Client: The target is a bacterial protein containing a PadR transcription regulator N-terminal domain: MEHQELLSGFIRPHVLHHAAEGNLYGNWMIEELAHHGYRISPGTLYPMLHAMERKGYLTSRVERAGRSQRRIYRATPYGMEALTMAREKIRELFHEVAPEDRGA

The starting nanobody is: EVQLVESGGGVVQPGGSLRLSCAASGFTISDNLMYWYRQAAGIERELIAAITSVGTLYYVDSVKGRFTISRDNSENTMYLQMNSLRAEDTGLYYCARLRPGYPPYLVDRARGLSWGQGTLVTVSS

A model of the two together, with the target as the first chain:
């Protein structure tokens, strides 16, 4: 996966966005990120989710999934504030690096 | 110093409405992430809604679509409009702010906050 260090900077906003929309669990997030071209292992994603929870962006609980348990994450109010700020920064960056210069 | 005063609680029938107020002094509500919690008998305080310093609104699933948080910055007051009230909404309602310098994860555990005295909401038939 080329340029992983540069592109991995977009993973946390993806995580926070999905956690703000609904319940988020790790294996689903790995598959969702892969659909966007981000290959991330469980050994990288789960420590990232834990760190985001420790910083207060996410909260989690254990829920029953058949005979097993899984941890689900949701955005906190602090996380939703951060996501709003991140969206503004993303809009600013998009307009700077991807101008509408084609066919105009 | 820092004070938070909740008001507007009362007794209502199921399906009824109430509007709670949280008057703040000693800090500016619009500069802060502000929270509403509730506490049913025998249960710890639970976060139910928040308004961020940038105006983003947060609600837990059990109150989404029924409760609306807002603020009036000229009055330094936060509000919680509660509609379609249910018996399980009965409890003591608090507004709160995380103390400056405290880590944000404490909010989920209802710790590290400055609280008001609470206002009682009773939903009974």
């Amino acid at each position: 996966m080329e340029h992983q260090e540069l592109l991995s900077g977009f993973i946390r906003p993806h995580v926070l966005h999905h956690a703000a929309e609904g319940n988020l669990y790790g294996n689903w997030m790995i598959e969702e990120l892969a659909h966007h071209g981000y290959r991330i292992s469980p050994g990288t994603l789960y420590p990232m989710l834990h760190a985001m929870e420790r910083k207060g962006y996410l909260t989690s609980r254990v829920e029953r999934a058949g005979r097993s348990q899984r941890r689900i994450y949701r955005a906190t109010p602090y996380g939703m504030e951060a996501l709003t700020m991140a969206r503004e920064k993303i809009r600013e960056l998009f307009h700077e690096v991807a101008p509408e210069d084609r066919g105009a | 110093e820092v004070q938070l005063v909740e008001s507007g609680g009362g007794v209502v029938q199921p399906g009824g409405s109430l509007r709670l107020s949280c008057a703040a002094s000693g800090f500016t509500i619009s500069d802060n992430l502000m929270y509403w919690y509730r506490q049913a008998a025998g249960i710890e305080r639970e976060l139910i809604a928040a308004i961020t310093s940038v105006g983003t609104l947060y609600y837990v699933d059990s109150v989404k679509g029924r409760f609306t948080i807002s603020r009036d910055n000229s009055e330094n007051t936060m509000y919680l409009q509660m509609n379609s009230l249910r018996a399980e909404d009965t409890g003591l309602y608090y507004c709160a702010r995380l103390r400056p310098g405290y880590p944000p994860y404490l909010v989920d555990r209802a710790r590290g906050l400055s609280w008001g005295q609470g206002t009682l909401v009773t939903v009974s038939s």

Where does it sit?

Consultant: On a mostly helical patch of the target: E53 to K55, P77, Y78, M80, E81, T84 and M85. Strands supply T59, R74 and A75, and loops supply G56 and T76. Numbering is sequential along each chain, not an antibody scheme. All structures and outcomes here are computed, not measured.

Client: In the binder's CDR3, D108 hydrogen-bonds to target T59. Is binding worse or better with D108M?

Consultant: Better, by prediction. M108 rests against target T59 and T76, whose methyl groups probably suit a flexible, nonpolar neighbour. This mutant becomes the parent, the design that edits build on and are compared with.

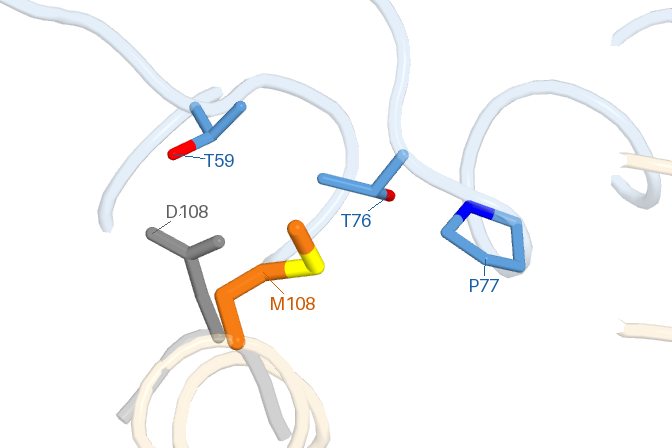
D108M near target T59, T76 and P77, with the old side chain gray, the new one orange and target residues blue. Each close-up shows one of several predicted models, with close polar atoms joined by dashes; the text goes by what most predictions agree on, which may be fewer bonds.

Client: Binder Y105, also in CDR3, grazes target E53, R54 and G56. Does binding rise after Y105R?

Consultant: No, predicted binding stays flat, so the parent stands. R105 skims the same residues, perhaps too loosely for its charge to matter.

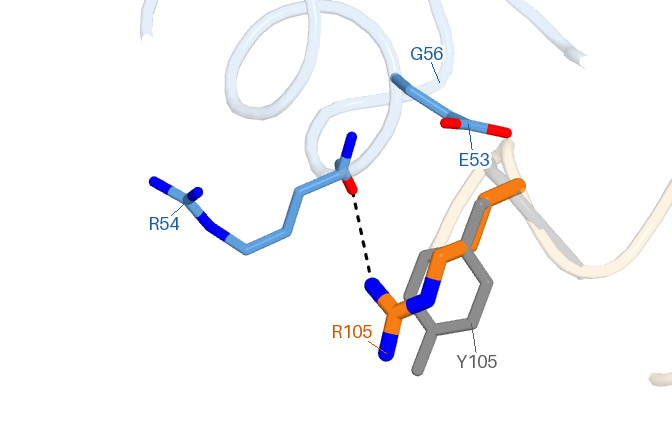
Y105R beside target E53, R54 and G56.

Client: CDR1's L33 touches target P77, Y78 and E81, and CDR2's V54 touches T84 and M85. True or false: L33R+V54I binds less well than the parent.

Consultant: False; it is predicted to bind about as well, and neither edit is kept. R33 leaves target P77 but forms a salt bridge with E81, which I54 also reaches. However, binder S53 loses its hydrogen bonds to E81, and binder Y58 loses target M80. Gains and losses may cancel.

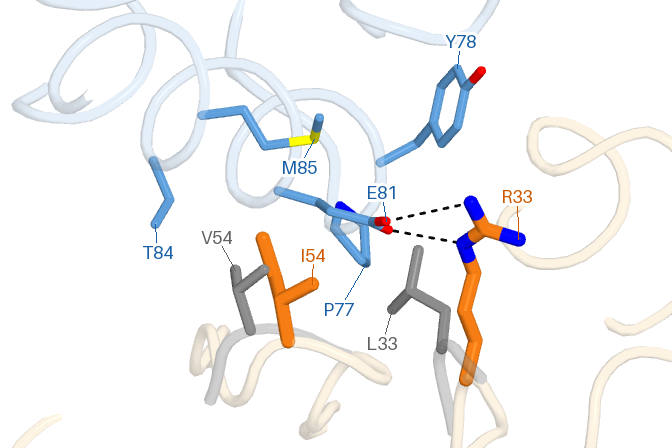
L33R+V54I with target P77, Y78, E81, T84 and M85.

Client: CDR2's S53 hydrogen-bonds to target E81 through both backbone and side chain. How would S53H change the interaction?

Consultant: It would be expected to weaken it. H53 touches E81 and hydrogen-bonds to it, but the backbone bond disappears, possibly because the bulky ring displaces the loop.

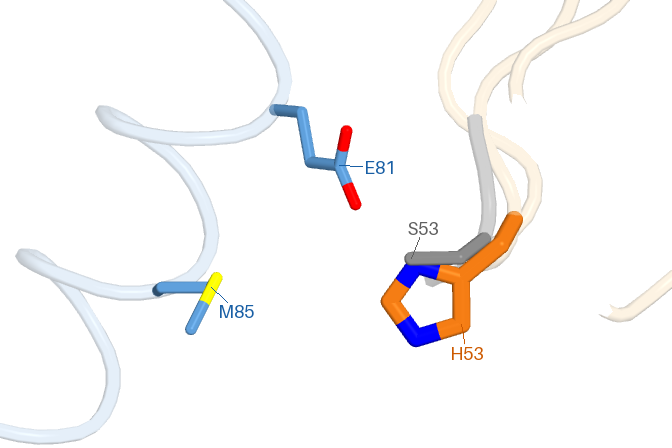
S53H near target E81 and M85.

Client: CDR2's T56 contacts target M80 and hydrogen-bonds to T84. Is binding worse or better with T56I?

Consultant: Worse, as modelled. I56 still meets target M80 but has no hydroxyl to offer T84, which likely explains the drop.

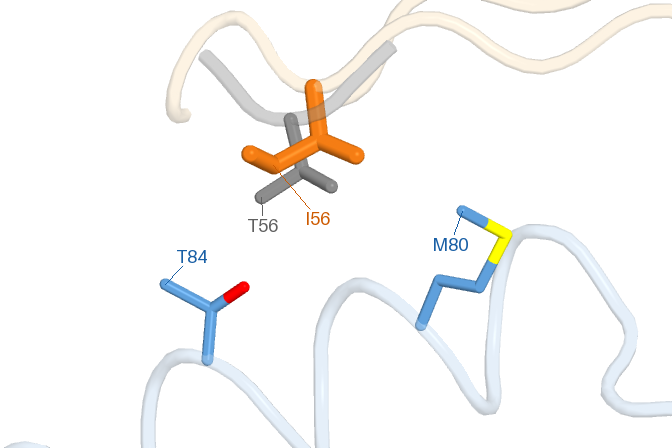
T56I beside target M80 and T84.

Client: CDR2's Y58 lies against target T76, P77 and M80. Does binding rise after Y58L?

Consultant: No, predicted binding falls sharply. L58 retains target P77 and M80 but loses T76. Leucine probably cannot cover this surface as a broad, flat ring does.

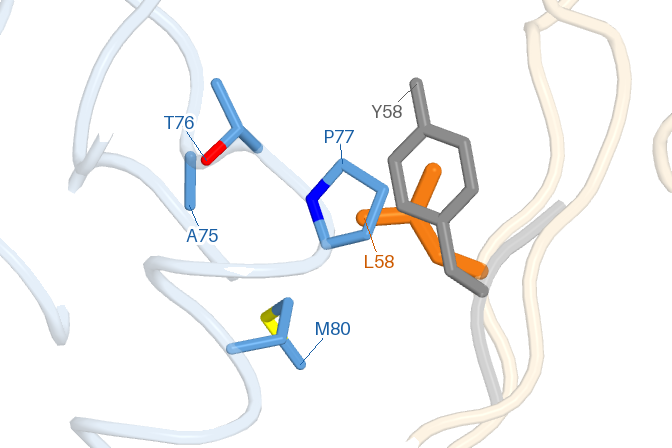
Y58L with target A75, T76, P77 and M80.

Client: True or false: with Y58F at that same contact, the binder no longer matches the parent.

Consultant: False; computed binding is about equal, and the parent stays. F58 covers target T76, P77 and M80, suggesting that the ring matters and the hydroxyl is dispensable.

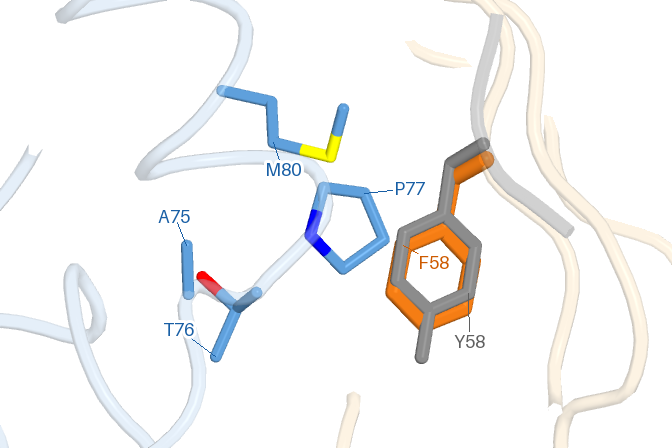
Y58F with target A75, T76, P77 and M80.

Client: Binder L33 meets target P77, Y78 and E81, while CDR3's V107 has no consistent partner. How would L33I+V107I change the interaction?

Consultant: The prediction is that it wouldn't, so neither edit carries forward. I33 keeps those neighbours and I107 remains unengaged, as seems reasonable for such conservative swaps.

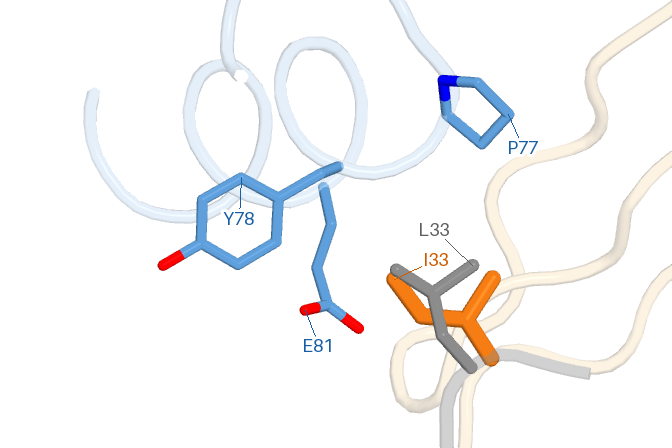
L33I near target P77, Y78 and E81.

Client: Binder Y58 covers target T76, P77 and M80, and Y105 brushes the patch around target R54. Is binding worse or better with Y58F+Y105E?

Consultant: Neither; predicted binding is about unchanged. F58 preserves the ring's contacts, and E105 settles against target R54 without a salt bridge. Neither charge at binder position 105 shows a benefit.

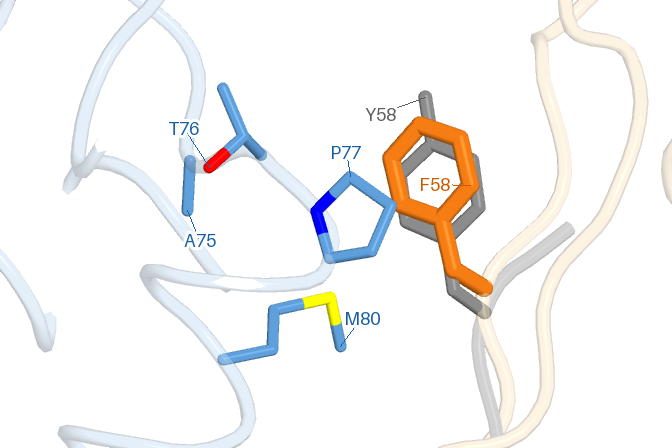
Y58F beside target A75, T76, P77 and M80.

Client: CDR2's T52 sits against target E81. Does binding rise after T52K?

Consultant: No, it falls steeply in the prediction. The mutant cannot be placed reliably on the target, so there are no contacts to interpret. Lysine might seem a natural partner for glutamate, but there may be no room for it here.

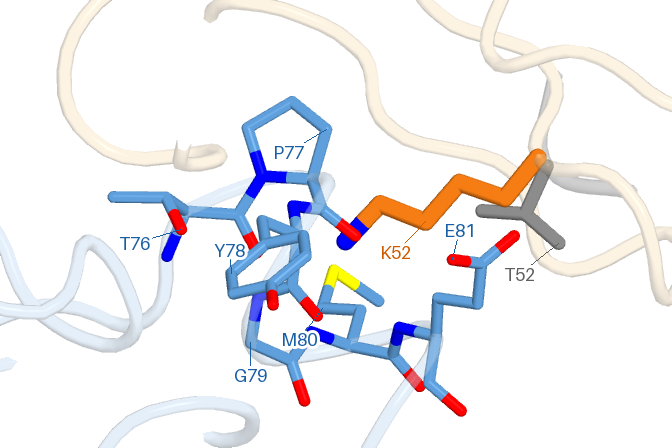
T52K overlaid on the parent's pose, with target T76 through E81.

Client: CDR1's Y35 touches target P77. True or false: Y35L binds less well than the parent.

Consultant: True, predicted binding is far weaker, and no dependable bound arrangement emerges. Aromatic rings often stack well on proline, so this edit plausibly removes an anchor.

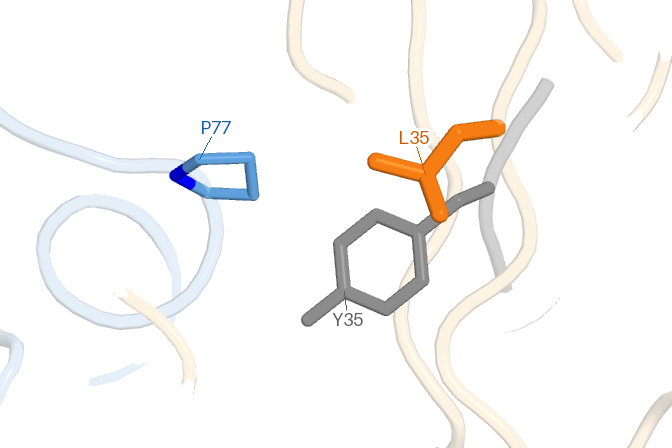
Y35L beside target P77.

Client: Back to binder S53 and its hydrogen bonds with target E81. How would S53R change the interaction?

Consultant: It is predicted to strengthen it, and this mutant becomes the parent. R53 keeps the backbone bond, lies along target E81 and adds a salt bridge to it. Unlike histidine, arginine seems flexible enough to fit without disturbing the backbone.

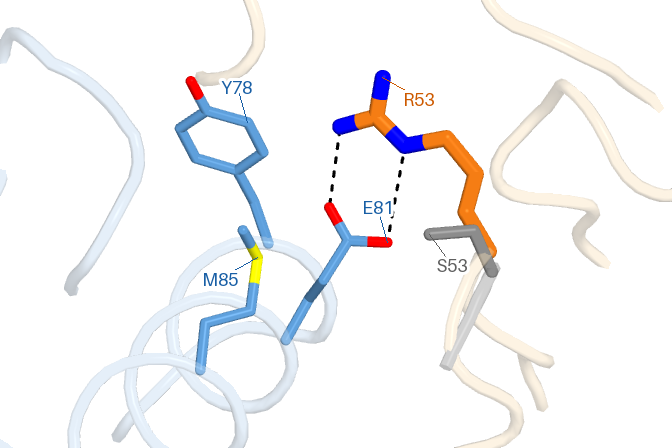
S53R with target Y78, E81 and M85.

Client: Binder L33 still contacts target P77, Y78 and E81, and Y105 skims E53, R54 and G56. Is binding worse or better with L33G+Y105W?

Consultant: Much worse, by prediction, with no trustworthy placement. Glycine removes a packing side chain and may loosen CDR1, while tryptophan could crowd the rim. Neither edit appears alone, so the blame cannot be assigned.

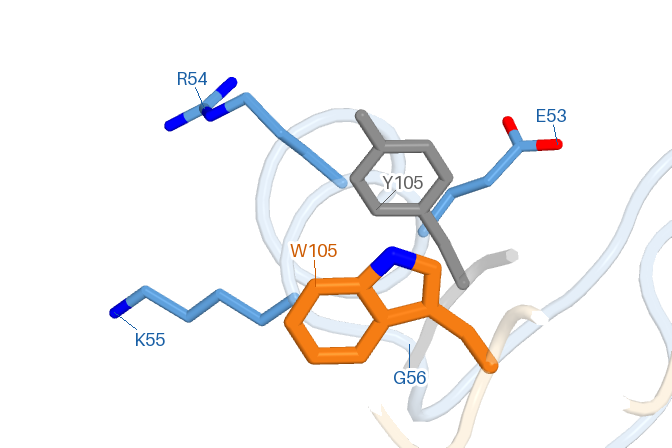
Y105W near target E53, R54, K55 and G56.

Client: In this parent too, Y58 spans target T76, P77 and M80. Does binding rise after Y58L now?

Consultant: No, computed binding falls. This time L58 holds target T76 and P77 but loses M80. In both backgrounds, leucine appears too small to span the patch.

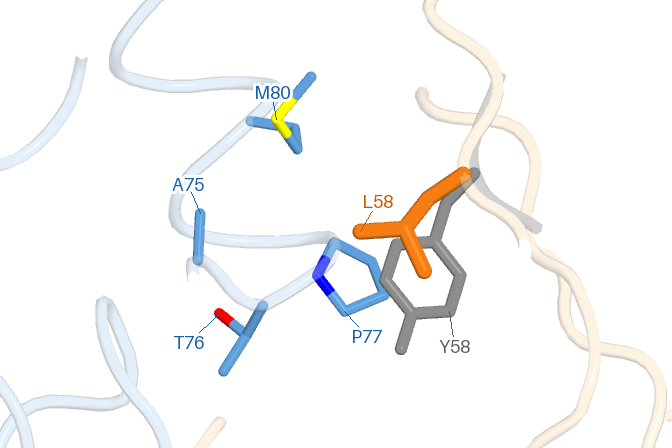
Y58L against target A75, T76, P77 and M80.

Client: Binder L33 and Y58 both touch target P77 and its neighbours. True or false: L33I+Y58W binds less well than the parent.

Consultant: False; it is predicted to bind better, and both edits enter the parent. I33 keeps target Y78 and E81 but releases P77. W58 keeps target T76 and P77, gives up M80 and hydrogen-bonds to the backbone of A75. That bond from the indole NH may help, but the edits arrive together, so neither gets sole credit.

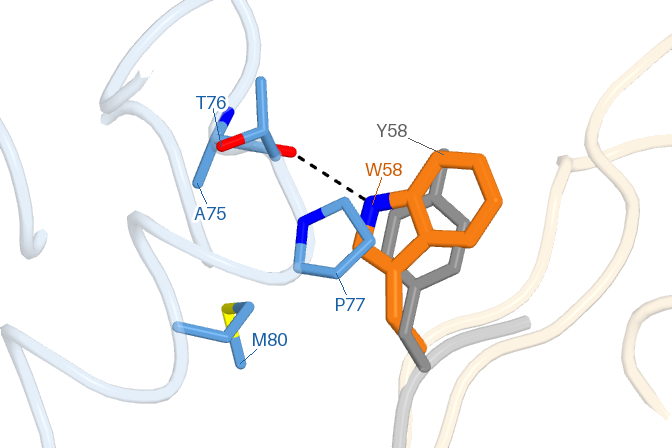
Y58W with target A75, T76, P77 and M80.

Client: CDR3's P104 leans on target Y78. How would P104A change the interaction?

Consultant: It likely wouldn't, going by the prediction, so proline stays. A104 still reaches target Y78, suggesting that a small nonpolar side chain suffices.

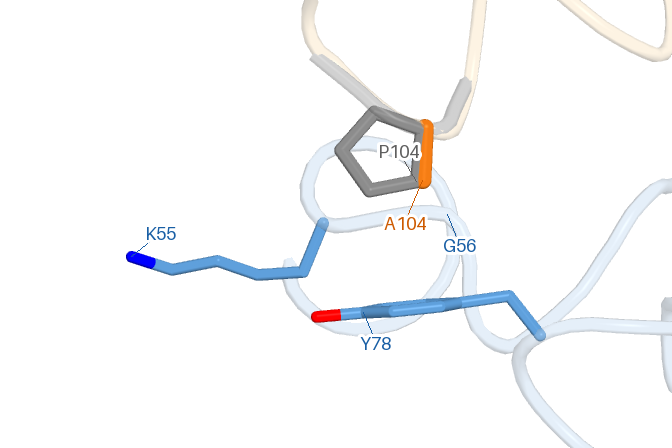
P104A near target K55, G56 and Y78.

Client: CDR1's D31 has no lasting target contact, while binder W58 engages target A75, T76 and P77. Is binding worse or better with D31S+W58Y?

Consultant: Neither; modelled binding is about the same, and the parent is retained. S31 finds no steady partner, and Y58 trades the bond to target A75 for contact with M80. That apparently even exchange cautions against crediting tryptophan alone for the earlier gain.

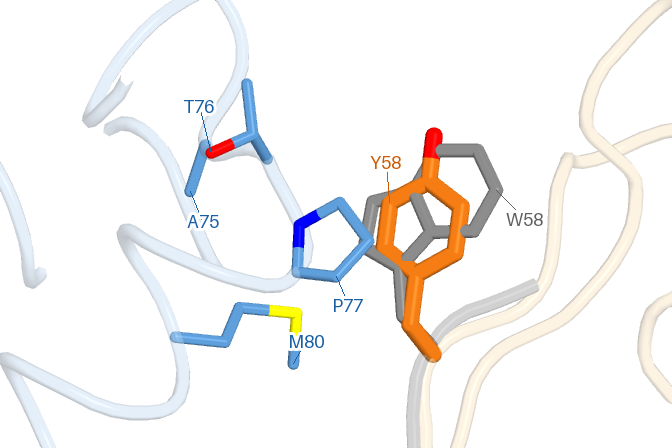
W58Y with target A75, T76, P77 and M80.

Client: Which design comes out best overall?

Consultant: L33I+S53R+Y58W+D108M, predicted to bind far better than the start, with a confidently modelled interface: EVQLVESGGGVVQPGGSLRLSCAASGFTISDNIMYWYRQAAGIERELIAAITRVGTLWYVDSVKGRFTISRDNSENTMYLQMNSLRAEDTGLYYCARLRPGYPPYLVMRARGLSWGQGTLVTVSS

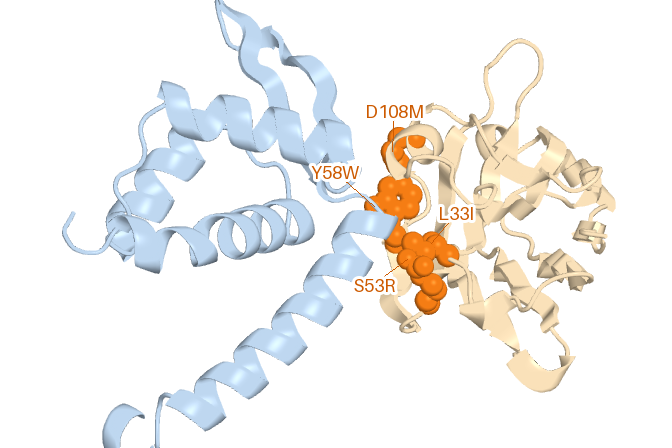
The whole final complex, with the target pale blue, the binder pale orange and side chains that differ from the start as orange spheres.

Client: What does this target want from a binder?

Consultant: The predictions favor nonpolar packing around target P77, supplied by binder Y35, L47, A50 and an aromatic residue at 58, where tyrosine, phenylalanine and tryptophan all appear to serve. Leucine or isoleucine at binder position 33 and a small residue at 104 cover target Y78, while methionine at 108 suits target T59 and T76 better than aspartate.

Around that core, they favor specific polar contacts: binder R53 pairing with target E81 while keeping its backbone bond, and the hydroxyl of binder T56 reaching target T84. Framework D61 also pairs with target R74, though no mutant probes its value.

They argue against leucine at binder positions 35 or 58, lysine in place of compact T52, histidine at 53, isoleucine at 56, and the L33G+Y105W pair. Added charge seems to help only where it fits without displacing existing contacts.